Side-chain substitutions in a nanobody directed at bacterial ribonuclease HII

The target, bacterial ribonuclease HII, has the sequence: MATYEEKARRQGYKLVAGVDEAGRGPLAGPVVAAACILPPRFRVPGVNDSKKLTPQKRAQLFQEITTHPKVIYGVGIVATEIIDTINILQATIQAMLDAVNQLSSQPQALLVDGLQLPHPVIPCQKLIHGDSLSLCIAAASIIAKETRDRLMVELDQQWPAYGFAQHKGYGTQQHLDALREHGPCPIHRKTFEPIKSMFAEALNCSIC

The starting binder, a nanobody (VHH), has the sequence: EVQLVESGGGLVQAGGSLRLSCVASGITISNSFLAWYRQPPGNERDWVATIIGNYILYADSVKGRFTVSRDNAKNTLYLQMNSLEPEDTATYYCWDSNRNIWGQGTLVTVSS

The predicted pose of the binder on its target:
């Protein structure tokens, strides 16, 4: 999985960051991105299988990665209000740029999962399914997902009727049932279906 | 050894202010997922606020009254508490989520 990092190193890029996000699809909560620079010969078992991790294993790997003395990482978080204002694609880009800006050392190249990142200075390479192909993207994916999941557990304490601790804001049947019963709460993405249509229906009734 | 040490608690009258500190040793907290929690007497530990990088999230019960900040040069997390109410009485803890490490707590008592 380090082949793309090694290619960048052969091109003269000594510090290469992997970038990935979590939370583009959910109906509620922020989008979170992470950027991660791994040391040479980084070896934490299971990082290369980021898509197949249990919650317990992901939490374990998150701790191992983020407390490793030679790992450099950054996190960017964009809230629902901004997502509704600039759309989910632009919010994801902003979260990714914020994550890169939080790195304590500036990378010379970025490997980005599934998205063309318009960084003004640093060269970027998009990798489709990059979390399966690049170790630094896989590490960033773990950081982004675990960070977002922990935030959703905290947000569940504020709005416990929706099940955010379980479904993390995704459109499960539990979540949709809660939306029908209670209506949307402040962290619901008002521009996403079905929430967008719920607001349109309420406005039409008010006018009638 | 990694430690978090809270300080700044005490007795204050309703409407008053306190600033809590959480000093980290044995680690650098600049990129850590950090939080404040509180435990009212005889109750469970409640979430107060979280800081990750420049992102800050507050519980509704403290929003507008409490402010979290971090001083990376001093390796210290702060909680500025204004407009204190008797229901803010609790032991306040800082937490490093990355390492799952808690401080010992500092008691805040708000009298009416």
């Amino acid at each position: 999985m380090a082949t793309y990092e090694e290619k960048a190193r052969r091109q003269g890029y000594k510090l290469v960051a992997g970038v990935d996000e979590a939370g583009r699809g959910p109906l509620a909560g922020p989008v979170v991105a992470a950027a991660c620079i791994l040391p040479p010969r980084f070896r934490v078992p299971g990082v290369n299988d980021s898509k197949k991790l249990t919650p317990q294993k992901r939490a374990q790997l998150f701790q191992e990665i983020t407390t490793h003395p030679k790992v450099i990482y950054g996190v960017g978080i964009v809230a629902t209000e901004i997502i509704d204002t600039i759309n989910i694609l632009q919010a994801t880009i902003q979260a990714m740029l914020d994550a890169v800006n939080q790195l304590s050392s500036q990378p010379q190249a970025l490997l980005v999962d599934g998205l063309q990142l318009p960084h003004p200075v640093i060269p970027c390479q998009k990798l489709i399914h990059g979390d399966s192909l690049s170790l630094c993207i896989a590490a960033a994916s773990i950081i982004a997902k675990e960070t977002r999941d922990r935030l959703m557990v905290e947000l569940d304490q504020q709005w416990p009727a929706y099940g955010f601790a379980q479904h993390k804001g995704y459109g499960t049947q539990q979540h949709l049932d809660a939306l029908r019963e209670h209506g949307p709460c402040p962290i619901h993405r008002k521009t996403f279906e079905p929430i967008k249509s719920m607001f349109a229906e309420a406005l039409n009734c008010s006018i009638c | 050894e990694v430690q978090l040490v809270e300080s700044g608690g005490g007795l204050v009258q309703a409407g008053g202010s306190l600033r809590l500190s959480c000093v980290a040793s044995g680690i650098t907290i600049s990129n850590s997922f950090l939080a404040w929690y509180r435990q009212p007497p005889g109750n469970e530990r409640d979430w107060v606020a979280t800081i990750i990088g420049n992102y800050i999230l507050y519980a509704d019960s403290v929003k507008g009254r409490f402010t979290v900040s971090r001083d990376n040069a001093k390796n210290t997390l702060y909680l500025q508490m204004n407009s204190l109410e008797p229901e803010d009485t609790a032991t306040y803890y800082c937490w490093d989520s990355n390492r799952n490490i808690w401080g010992q707590g500092t008691l805040v008592t708000v009298s009416s």

Residues are numbered sequentially along each chain, not by an antibody convention. All structures and binding effects described here are computed, and none has been measured.

The site on the target combines strand residues Tyr73, Gly74, Val75 and Ile77 with helical surfaces, one bearing Phe62, Gln63, Thr66 and Thr67, another running from Thr147 to Gln158. Target Val75, Ile77, Leu151 and Leu155 offer hydrophobic surface, which the starting binder covers with Ile52, Tyr55 and Leu57 of CDR2. Beside them lie the target's charged Arg150 and Glu154. The binder's CDR1 and CDR3 both reach target Tyr73, while framework residues Trp47 and Asp60 meet target Gln158. Each trial makes one substitution in the incumbent, the best design so far, which at first is the starting nanobody.

The first trial, N98T in CDR3, ranks far lower than the incumbent. Binder Asn98 hydrogen-bonds to target Thr66 and Tyr73, whereas the threonine variant has no reliable modelled pose. Threonine is also polar, but its hydroxyl lies closer to the backbone and probably cannot reproduce the reach and geometry of the amide.

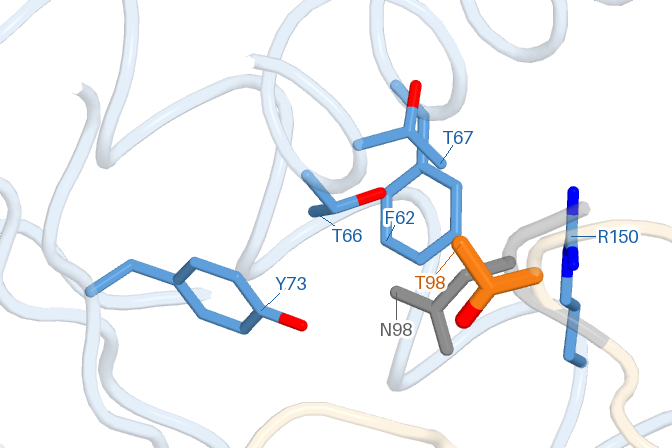
N98T near target Thr66 and Tyr73, with the old side chain in gray, the new one in orange and target residues in blue. Each close-up shows one of several predicted models, with close polar atoms joined by dashes; the text follows the consensus of the predictions, so the two can differ.

With S97P, at the neighbouring position, predicted affinity falls sharply. Binder Ser97 hydrogen-bonds to target Arg150 through both backbone and side chain. Proline has no hydroxyl and restricts the backbone, so it may disturb both interactions, although the variant cannot be placed with enough confidence to tell.

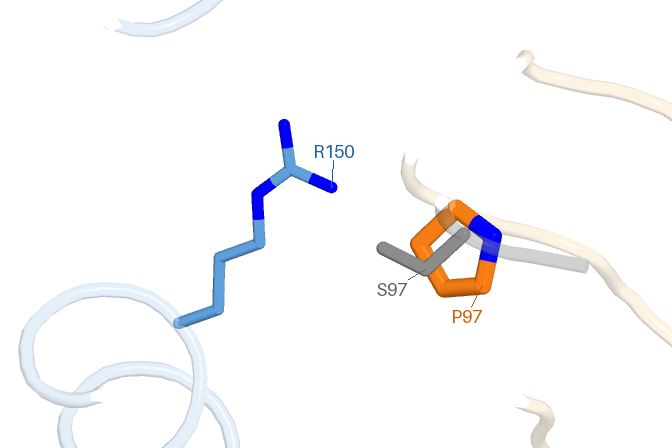
S97P beside target Arg150, with the variant laid onto the earlier design's pose.

T50D, in CDR2, scores far below the incumbent. The hydroxyl of binder Thr50 forms a hydrogen bond with target Glu154. Aspartate would replace that donor with a negative charge facing another, a likely reason why no dependable complex emerges.

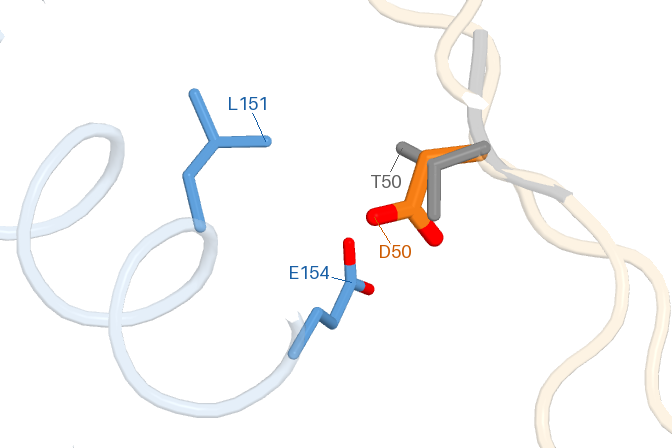
T50D near target Leu151 and Glu154, superimposed on the earlier design's pose.

Predicted binding is also greatly reduced by I52F. Binder Ile52 nestles among target Val75, Ile77 and Leu151, but with phenylalanine the binding mode becomes uncertain. Both side chains are hydrophobic, which suggests a problem of shape: a broad, flat ring may not fit a space that suits a compact, branched group.

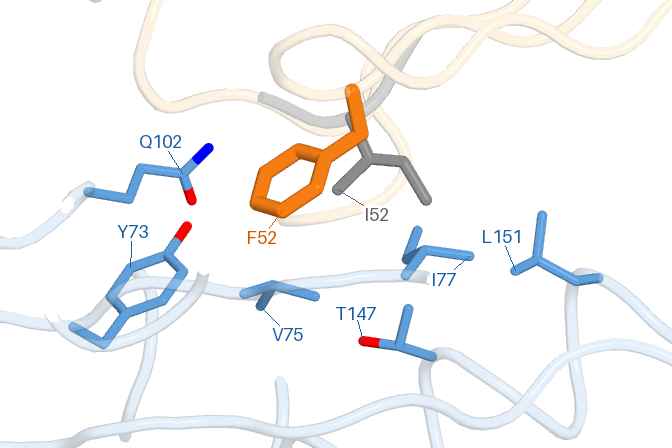
I52F among target residues including Val75, Ile77 and Leu151.

L57F, further along CDR2, ranks much lower than the incumbent. Binder Leu57 rests against target Leu155, and the variant yields no trustworthy pose. The rigid aromatic ring is perhaps hard to accommodate against this stretch of helix.

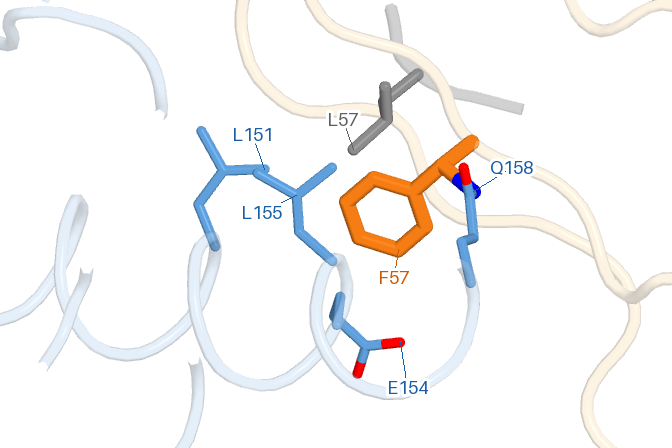
L57F alongside target Leu151, Glu154, Leu155 and Gln158.

For T50E, predicted affinity decreases steeply. The hydrogen bond from binder Thr50 to target Glu154 is again at stake, and again the complex cannot be modelled convincingly. Since the longer acid fails as the shorter one does, repulsion and the loss of the donor are more plausible causes than length.

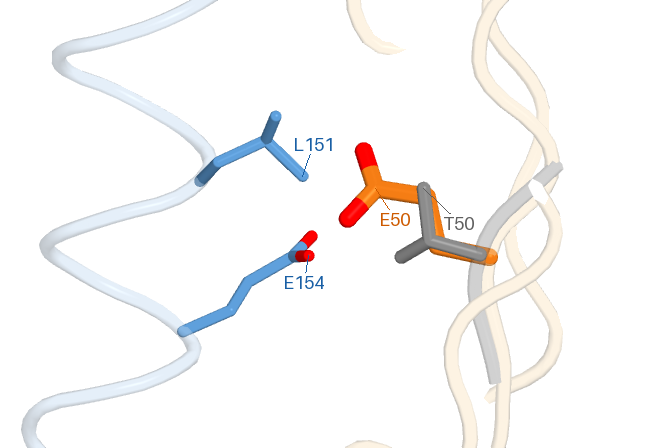
T50E near target Leu151 and Glu154, shown on the earlier design's pose.

L57R ranks higher and becomes the incumbent. Binder Arg57 retains leucine's packing against target Leu155, while adding a salt bridge to Glu154 and a hydrogen bond to Gln158. Arginine seems suited to this mixed surface because its flexible hydrocarbon stem can cover the leucine as its charged tip reaches the polar neighbours. Elsewhere, binder Phe33 trades contact with target Thr147 for Leu151, and the backbone of binder Asp60 loses its hydrogen bond to target Gln158.

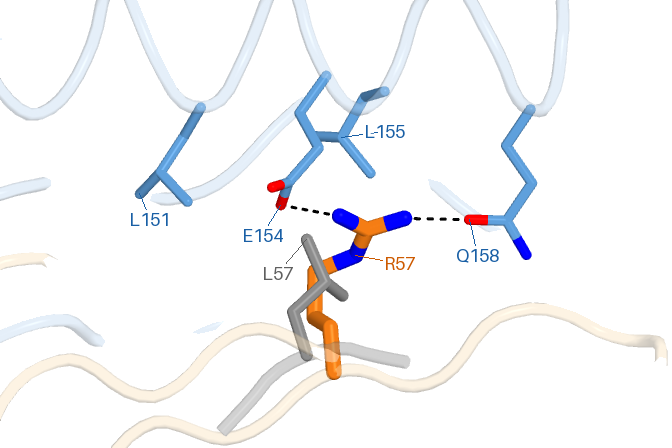
L57R with target Glu154, Leu155 and Gln158.

Reversing that charge with R57E gives a design that scores below the new incumbent. Binder Glu57 still lies against target Leu155, but the salt bridge to Glu154 and the hydrogen bond to Gln158 disappear, which plausibly accounts for the decline. More distant contacts shift as well. Binder Asn31 loses packing and a hydrogen bond with target Tyr73, and binder Phe33 leaves target Arg150 for Phe62, Tyr73 and Val75.

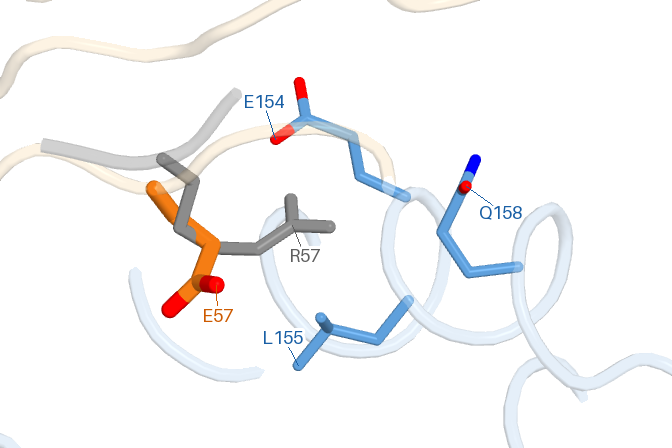
R57E facing target Glu154, Leu155 and Gln158.

F33G, in CDR1, causes a large fall in predicted affinity. In the incumbent, the ring of binder Phe33 lies against target Arg150 and Leu151; without it, no credible pose is found. Glycine removes that packing surface and may also loosen the loop.

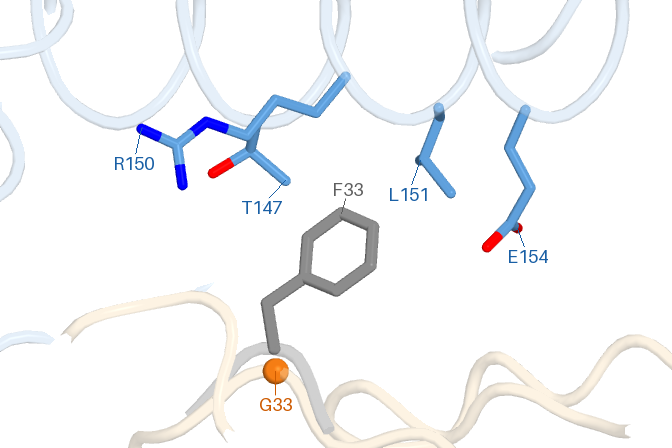
F33G near target Thr147, Arg150, Leu151 and Glu154, overlaid on the earlier design's pose.

R57S ranks far lower than the incumbent. Binder Ser57 only grazes target Gln158, giving up the salt bridge, the hydrogen bond and the packing against Leu155. Binder Phe33 moves from target Arg150 and Leu151 to Phe62, Val75 and Thr147, and binder Ser97 loses a hydrogen bond to target Arg150. The decline is larger than with glutamate, which keeps the Leu155 contact despite its negative charge. Position 57 therefore appears to need reach and hydrocarbon surface as well as a suitable tip.

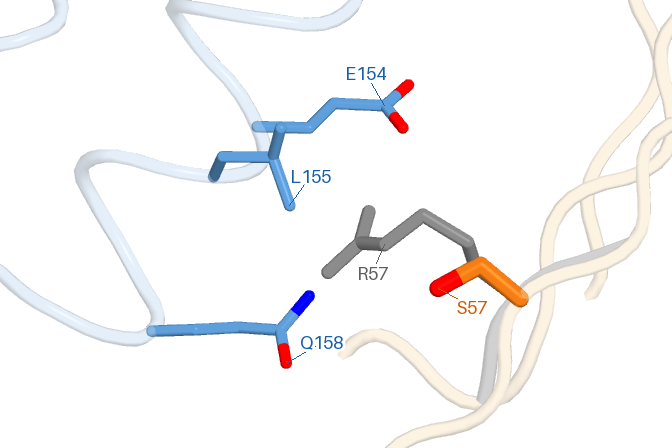
R57S opposite target Glu154, Leu155 and Gln158.

With N98L, predicted binding is severely reduced. In the incumbent, binder Asn98 packs against target Phe62 in addition to hydrogen-bonding with Thr66 and Tyr73. Leucine is similar in outline and could in principle suit the phenyl ring, but its side chain forms no hydrogen bonds, and the variant's placement is unresolved.

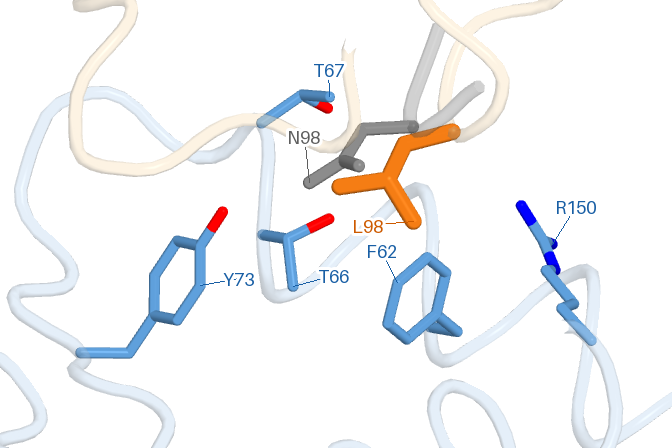
N98L near target Phe62, Thr66 and Tyr73, laid onto the earlier design's pose.

N98I likewise scores far below the incumbent, with no reliable pose. Isoleucine cannot replace the hydrogen bonds of binder Asn98 to target Thr66 and Tyr73. Threonine, leucine and isoleucine differ in polarity and branching, yet all lack the amide, which points to that group as the feature required here.

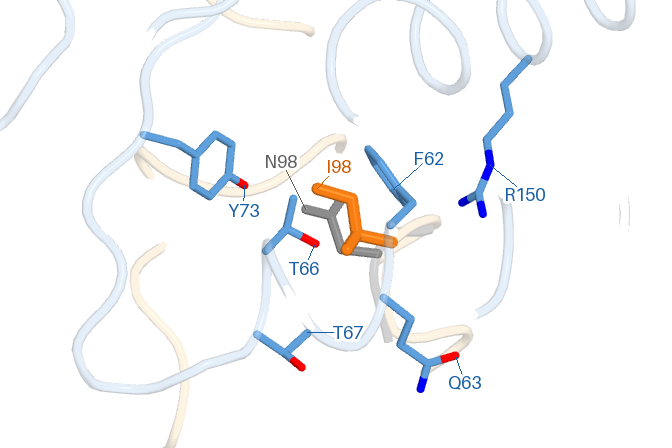
N98I near target Phe62, Gln63, Thr66 and Tyr73, superimposed on the earlier design's pose.

Predicted affinity decreases markedly with G53E in CDR2. Binder Gly53 makes only marginal contact with target Gln102, and the variant has no well-defined binding mode, so the contacts do not explain the loss. There may be no room for a side chain, or the loop may need a backbone conformation that favours glycine.

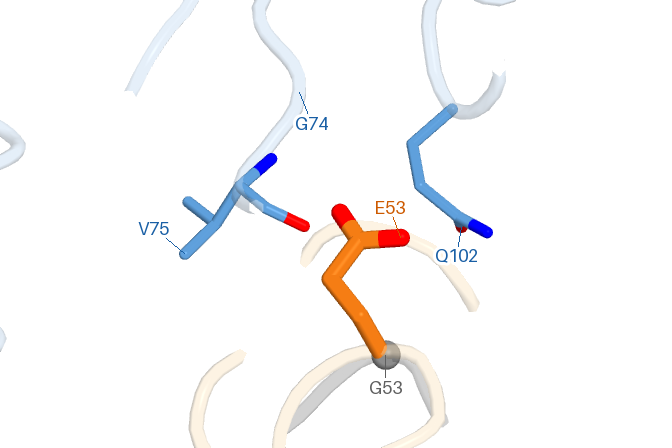
G53E near target Gly74, Val75 and Gln102, shown on the earlier design's pose.

Y58D scores above the incumbent and replaces it, with Arg57 retained. Binder Tyr58 just brushes target Gln158, and Asp58 makes no consistent contact with the target. The contacts leave this gain unexplained, and any effect is presumably indirect.

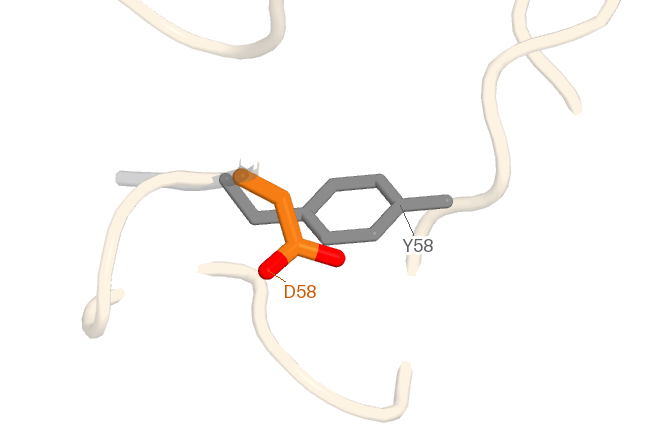
Y58D, with no target residue close enough to be drawn.

Predicted affinity rises with S32H in CDR1, and this substitution is also kept. Binder Ser32 scarcely reaches target Tyr73, whereas His32 packs against it and hydrogen-bonds to the backbone of target Thr66. The imidazole probably helps by supplying a flat surface and a polar nitrogen in one side chain. Other contacts change too: binder Trp47 gains a hydrogen bond to target Glu154, binder Ile52 reaches target Thr147, and binder Arg99 meets target Gln63. A hydrogen bond between binder Asp60 and target Gln158 is lost.

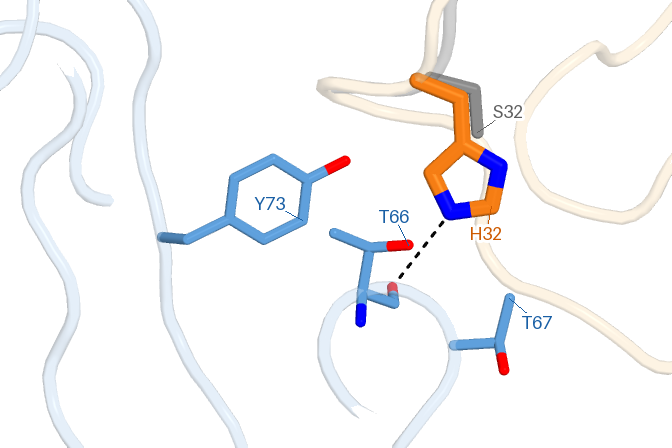
S32H with target Thr66, Thr67 and Tyr73.

The best design overall combines L57R, Y58D and S32H. It ranks far higher than the starting nanobody, and its interface is predicted with confidence. Its sequence is: EVQLVESGGGLVQAGGSLRLSCVASGITISNHFLAWYRQPPGNERDWVATIIGNYIRDADSVKGRFTVSRDNAKNTLYLQMNSLEPEDTATYYCWDSNRNIWGQGTLVTVSS

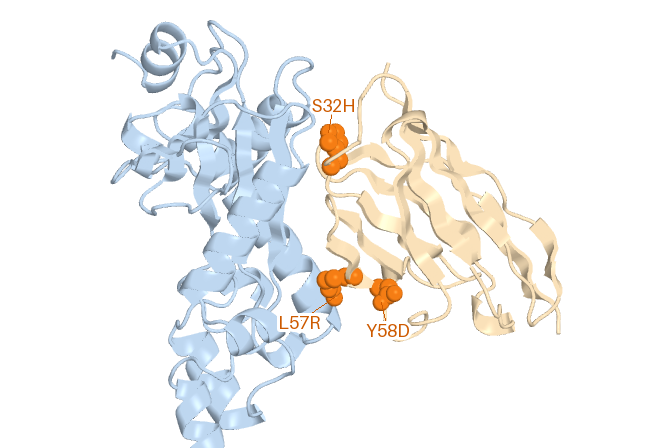
The final complex, with the target in pale blue, the binder in pale orange and side chains that differ from the start as orange spheres.

The predictions favour a binder that covers this target's hydrophobic patch closely and matches the polar groups around it. Target Val75, Ile77 and Leu151 are best met, among the residues tried, by a compact aliphatic isoleucine at binder position 52, with Tyr55 packing alongside. Binder Phe33 supplies the bulk against target Arg150 and Leu151. Target Glu154 is served by hydrogen-bond donors, binder Thr50 and Trp47, and by a long, positive side chain at position 57, where arginine also engages target Leu155 and Gln158.

Around target Thr66 and Tyr73, the predictions favour the amide of binder Asn98 and a polar ring at position 32, while binder Ser97 hydrogen-bonds to target Arg150. Aspartate is preferred to tyrosine at binder position 58, for reasons that remain unclear. The changes to avoid in the binder are acids at 50 or 57, phenylalanine at 52 or 57, side chains as small as glycine at 33 or serine at 57, proline at 97, glutamate at 53, and loss of the amide at 98.